# Minibinder variants against a putative Yersinia bacteriophage protein

The target is a putative bacteriophage protein from Yersinia.

Target sequence: MATLQHYKNFEISAQQYDPELQAEVIYHVDEDGRDWYALQKTFSEDTIKVGYNAQGFVCTVSEHVYAIAPTGLSIVEVNSLPAGFSLVFGAYEYLNGAVVMRIPSVDDLTAAAEERRRELMSNVSVEIATLDDIAQSGTGTEQELKRLTALKQYRIALMRLDINEQWPVLPA

Starting minibinder: MRLILNIYKDDHSIAFLVNDVDEDEDGFIDVTIKQFSDEDPFSNLDISLRVPALRVGETDTGTAESPNGEYNYFLIRIA

This is the structural model for those sequences.
Amino acid sequence: MATLQHYKNFEISAQQYDPELQAEVIYHVDEDGRDWYALQKTFSEDTIKVGYNAQGFVCTVSEHVYAIAPTGLSIVEVNSLPAGFSLVFGAYEYLNGAVVMRIPSVDDLTAAAEERRRELMSNVSVEIATLDDIAQSGTGTEQELKRLTALKQYRIALMRLDINEQWPVLPA
Amino acid sequence: MRLILNIYKDDHSIAFLVNDVDEDEDGFIDVTIKQFSDEDPFSNLDISLRVPALRVGETDTGTAESPNGEYNYFLIRIA
Repeated sequence: MATLQHYKNFEISAQQYDPELQAEVIYHVDEDGRDWYALQKTFSEDTIKVGYNAQGFVCTVSEHVYAIAPTGLSIVEVNSLPAGFSLVFGAYEYLNGAVVMRIPSVDDLTAAAEERRRELMSNVSVEIATLDDIAQSGTGTEQELKRLTALKQYRIALMRLDINEQWPVLPA
Repeated sequence: MRLILNIYKDDHSIAFLVNDVDEDEDGFIDVTIKQFSDEDPFSNLDISLRVPALRVGETDTGTAESPNGEYNYFLIRIA
């Protein structure tokens, strides 16, 4: 009878460019400095492997430990998942030896929306800066100037957004 | 964004760090790995993925085609 394994807080331990592979190959260790590829051998084939993050949120499940890249995760074996389990980010957590359904708090939902707002504003800022330069140079086409105005209005709408209301749509 | 891409087939896997990937106009990212190796089953990998952009800590899984066969992938965004 194998003990259910639980290895915590994997991080990248090495990153090496291989000229023959023309790729950066990465390796991981857990918090005790143990190599992920070596630890994989300690897992049972008959268990479910669960990856959870520092907040305790289940980020992945797999029947096969080799299917998981453990970066930023703890990896644990469980014998079962709750009825109706579906991998939805933030919906489940690892707690007291089991995967359990999580109901996001209002604060959790607010924080996720604030992060999304920041990302959307950032995604357009480079294009806005470029179009501003074009407009200031006096060489902007009608289409470029209209896009600049639309993107600025979009970014302002995001900044002023009540996150519980309809989100502005990125101009075409 | 920065991601880890784990490619696996049967009981073998290999992980790659993917840097400087940007979300396109449609909300997708393109991830490409081209690798020559003497070690089966990963010899001559040539994989291109187009997947929805991920939040930090979010994962995506699926299958990928390469000239030497079909592989499974696991993708996680780390930054």

All structures and outcomes here are computed predictions, plausible but untested by experiment.

## 1. I76R

In which direction does I76R move binding, relative to the starting design?

Predicted binding improves greatly. On binder strand 6, I76 rests against target L73. Arginine keeps that contact and adds a hydrogen bond to the backbone of target T71, probably because it combines a greasy stem with a hydrogen-donating tip. Elsewhere, binder I14 and F16 meet target V25, while binder I4, T59 and I78 lose contacts. This variant becomes the working design.

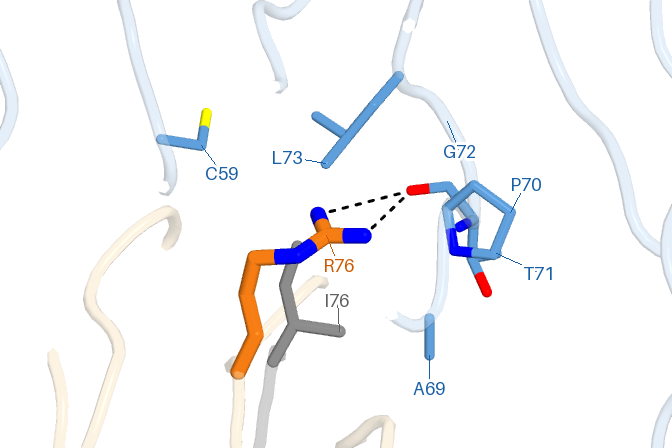
I76R, with the old side chain gray, the new one orange and target residues, including T71 and L73, blue. Dashes in these pictures mark polar contacts in a single prediction; only those that persist from model to model count as bonds in the text.

## 2. Y8L

Is binding weaker or stronger with Y8L?

Much weaker, the model predicts. On binder strand 1, leucine still touches target Y66 and A67, but may fit them less well than tyrosine's broad ring. Binder strand 2 also loses its packing against target V25 and its backbone bond to target I26, and new contacts elsewhere apparently fail to compensate. Y8 stays.

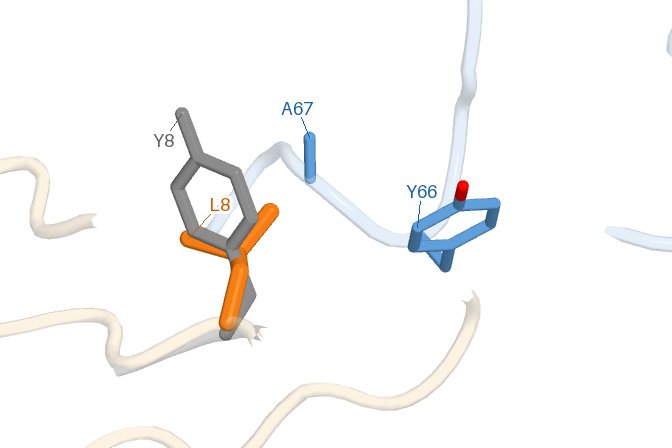
Y8L beside target Y66 and A67, with the old binder laid onto the new pose.

## 3. N6D

Is the N6D variant worth synthesizing for tighter binding?

No, it is expected to bind far worse. On binder strand 1, N6 hydrogen-bonds to the backbone of target Y66 and A67 and lies against target A69. The variant cannot be placed reliably, so its contacts are unknown. A plausible cause is that aspartate lacks asparagine's donor group and brings a negative charge near backbone oxygens. N6 stays.

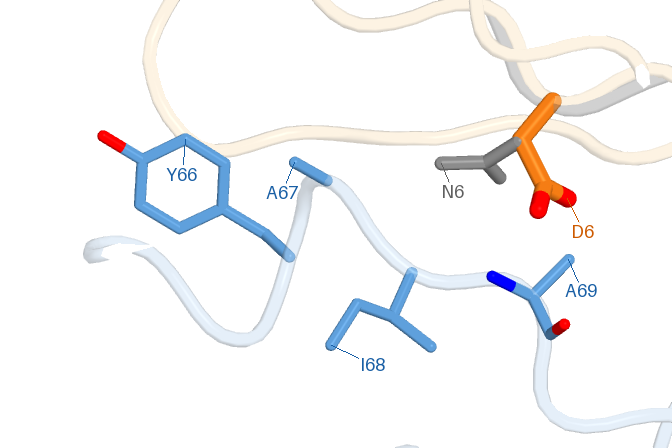
N6D laid onto the earlier design's pose, near target Y66, A67, I68 and A69.

## 4. G57F

Would the G57F variant bind better or worse than the working design?

Neither; predicted binding is about the same. On binder strand 5, glycine only grazes target F89, whereas phenylalanine packs against it. Binder R76 also gains a bond to the backbone of target A69. These added contacts bring no evident benefit, and the mutation is not kept.

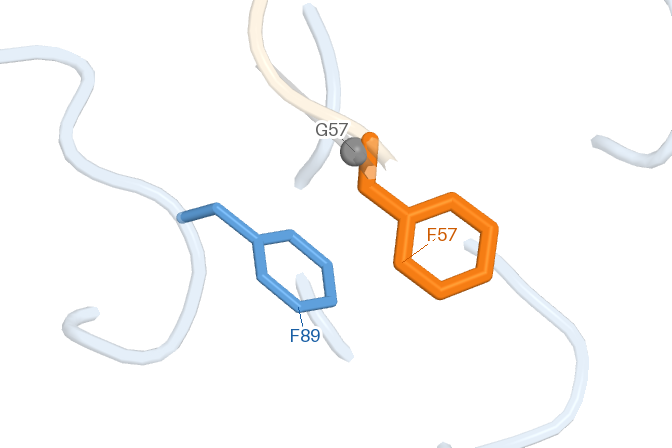
G57F beside target F89, with the old binder laid onto the new pose.

## 5. R76E

Does R76E raise binding?

It doesn't; it sharply lowers predicted binding. Glutamate loses both arginine's bond to the backbone of target T71 and its packing against target L73. Binder N6, L17 and F74 also lose contacts, though S13 and A15 gain some. Like the original isoleucine, glutamate has no side-chain donor, which may explain why both fare far worse than arginine. R76 stays.

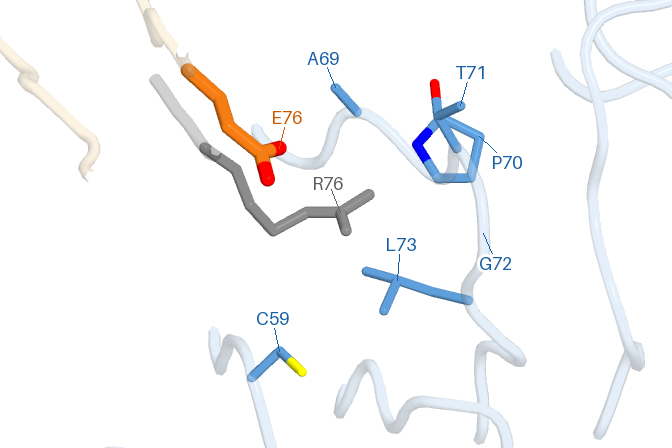
R76E near target A69, T71 and L73.

## 6. A15P

What is the net effect of adding A15P to the working design?

A net loss in predicted binding. On binder strand 2, A15 packs against target I26 and pairs with it backbone to backbone. Proline keeps the packing but loses the hydrogen bond, presumably because it has no backbone NH. Its neighbors I14 and F16 also let go of target V25, suggesting that disturbed strand pairing outweighs the contacts gained elsewhere. A15 stays.

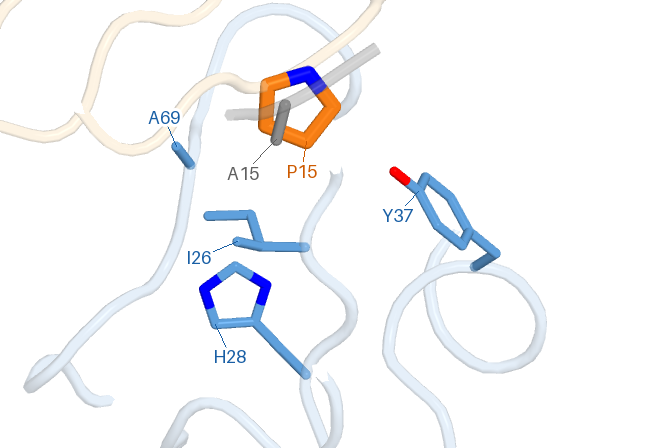
A15P among target I26, H28, Y37 and A69.

## 7. S37K

Which way, if any, does binding shift with S37K?

No shift is predicted. Neither serine nor lysine makes lasting contact with the target from this binder loop, so the extra length and charge probably have nothing to act on. The mutation is left out.

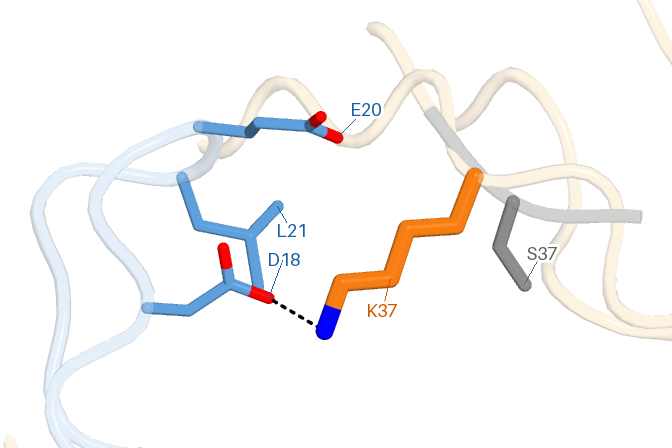
S37K with target D18, E20 and L21.

## 8. D10M

Does D10M make binding weaker or stronger?

Neither, in the model. The backbone of binder loop residue D10 hydrogen-bonds to target Y66, while methionine merely brushes that residue. Both the bond and the negative charge therefore seem dispensable. The working design keeps D10.

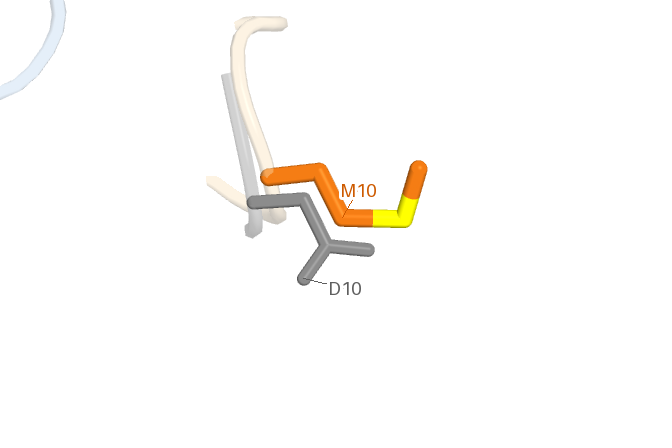
Close-up of D10M on the binder.

## 9. Q35Y

If tighter binding is the goal, is the Q35Y variant worth making?

Likely yes, as it is predicted to bind better. On binder strand 3, glutamine hardly reaches target L21. Tyrosine instead settles against target V25, where its ring probably extends the hydrophobic patch formed by binder I14 and F16. Binder R76 also gains a bond to the backbone of target A69. Q35Y joins I76R in the working design.

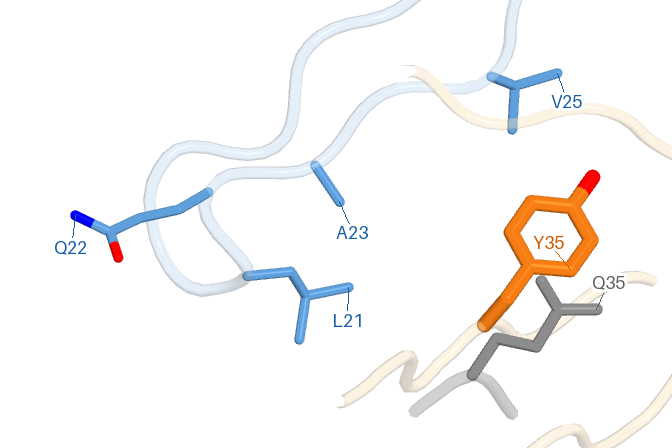
Q35Y near target L21, Q22, A23 and V25.

## 10. S13D

Would S13D make the working design bind better or worse?

Neither; computed binding stays about level. On binder strand 2, serine touches target Y66. Aspartate does too, while also packing against target Y37 and hydrogen-bonding to target Q40. The cost of stripping water from its charge may cancel those gains. S13 stays.

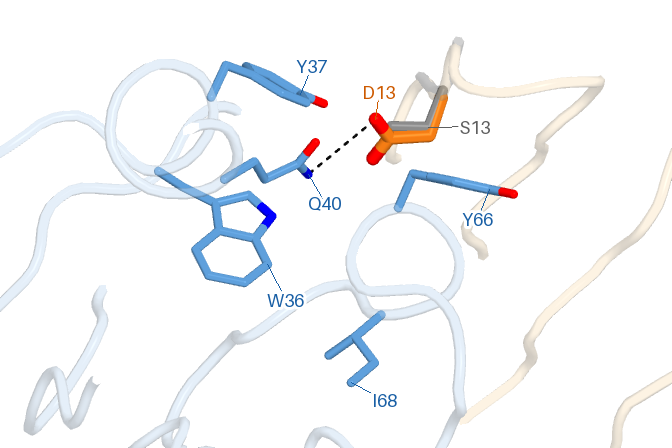
S13D among target Y37, Q40 and Y66.

## 11. L17Y

Does binding rise with L17Y?

It doesn't; predicted binding is flat. On binder strand 2, both residues pair backbone to backbone with target E24 and lie against target E24 and I26. The larger ring seems to add nothing to what leucine supplies, and L17 stays.

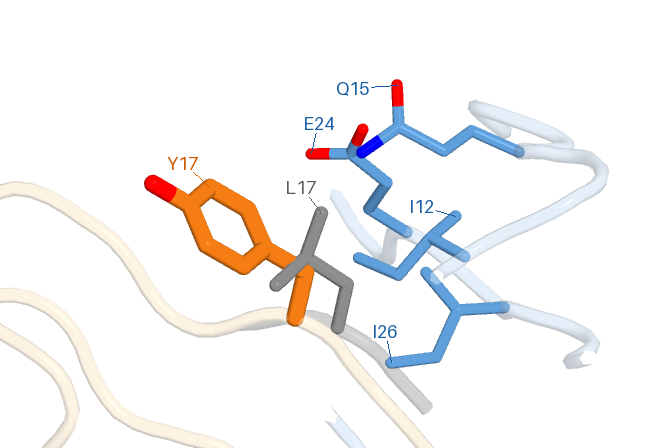
L17Y beside target I12, Q15, E24 and I26.

## 12. F74Q

What net effect does F74Q have on binding?

A net gain is predicted. On binder strand 6, phenylalanine leans on target T60. Glutamine instead hydrogen-bonds to T60 and to the backbone of target A67 and A69, and binder T59 regains a bond to the backbone of target C59. These polar groups appear better served by an amide, which both donates and accepts hydrogen bonds, than by a nonpolar ring. F74Q joins the working design.

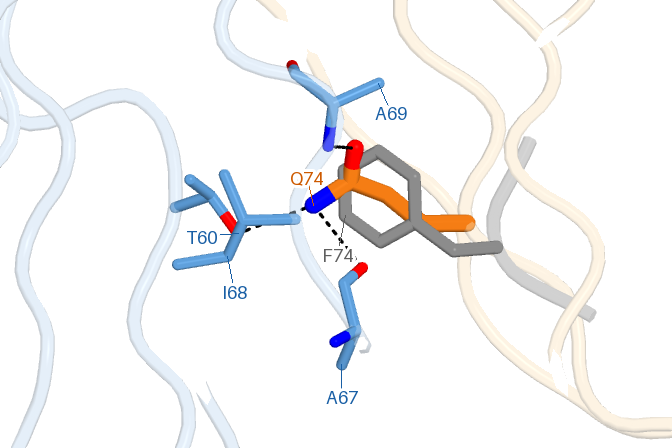
F74Q near target T60, A67, I68 and A69.

## 13. N6F

In which direction does binding change with N6F?

Predicted binding deteriorates greatly. Phenylalanine packs against target A67, I68 and A69 but gives up asparagine's bonds to the target backbone. Binder Q74 also loses its bonds to target T60 and A69, as does binder T59 to target C59, perhaps because the bulky ring disturbs the fit. Together with N6D, this suggests that the site needs a compact hydrogen-bond donor. N6 stays.

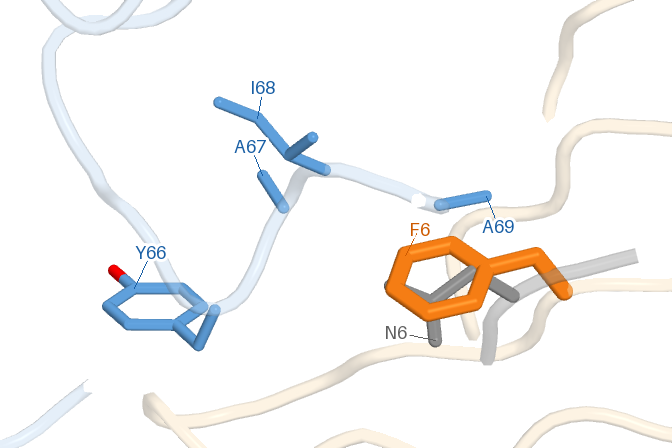
N6F beside target Y66, A67, I68 and A69.

## 14. R55G

Is the R55G variant a weaker or stronger binder?

Neither, by prediction. Binder loop residue R55 lies against target E115 and forms a salt bridge with it, while glycine holds no stable contact. The bridge may contribute little because water competes for both charges. The working design keeps R55.

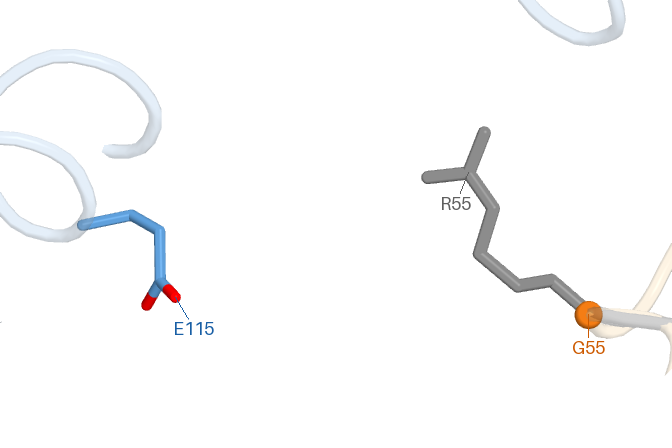
R55G with target E115.

## 15. V56I

Would synthesizing the V56I variant be worthwhile for tighter binding?

Probably not; modelled binding looks unchanged. From this binder loop, valine and isoleucine alike only skim target F89, so the extra carbon apparently finds nothing to fill. V56 stays.

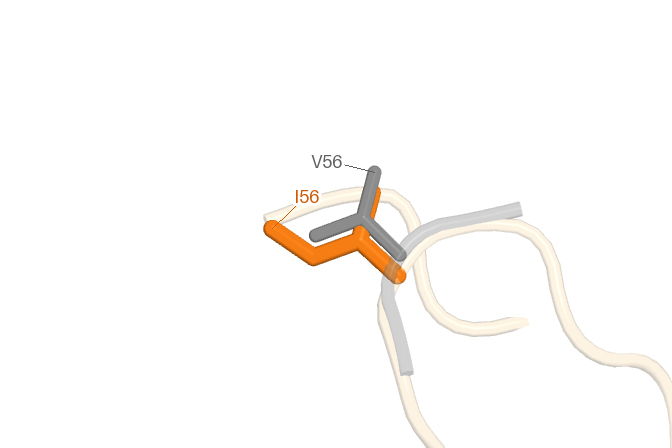
Close-up of V56I on the binder.

## What the predictions favor

The best design overall carries I76R/Q35Y/F74Q. It is predicted to bind far better than the start, with a confidently modelled interface.

Final sequence: MRLILNIYKDDHSIAFLVNDVDEDEDGFIDVTIKYFSDEDPFSNLDISLRVPALRVGETDTGTAESPNGEYNYQLRRIA

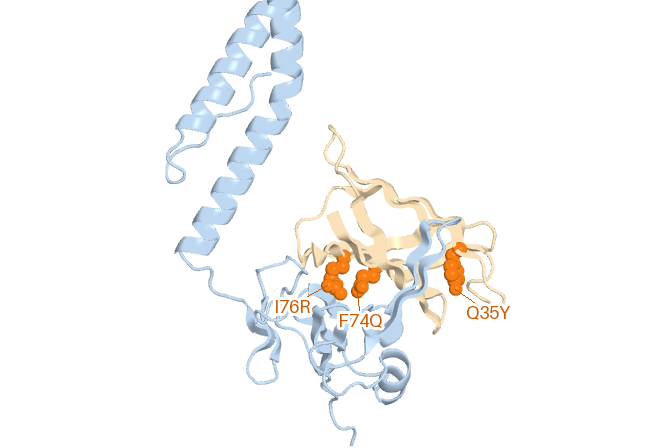
The final complex, with the target pale blue, the binder pale orange and side chains that differ from the start as orange spheres.

The predictions favor a binder that hydrogen-bonds to the target backbone between Y66 and T71, using asparagine at binder position 6, glutamine at 74 and arginine at 76. They also favor tyrosine at binder position 8, against target Y66 and A67, and at 35, against target V25. Binder positions 15 and 17 pair with the backbone of target I26 and E24, supported by hydrophobic side chains along strand 2.

The changes to avoid, by these predictions, are acidic or purely hydrophobic residues at binder positions 6 and 76, leucine at 8 and proline at 15. The mutations tried at binder positions 10, 13, 17, 37 and 55 to 57 make little computed difference, even where they add contacts or remove a salt bridge.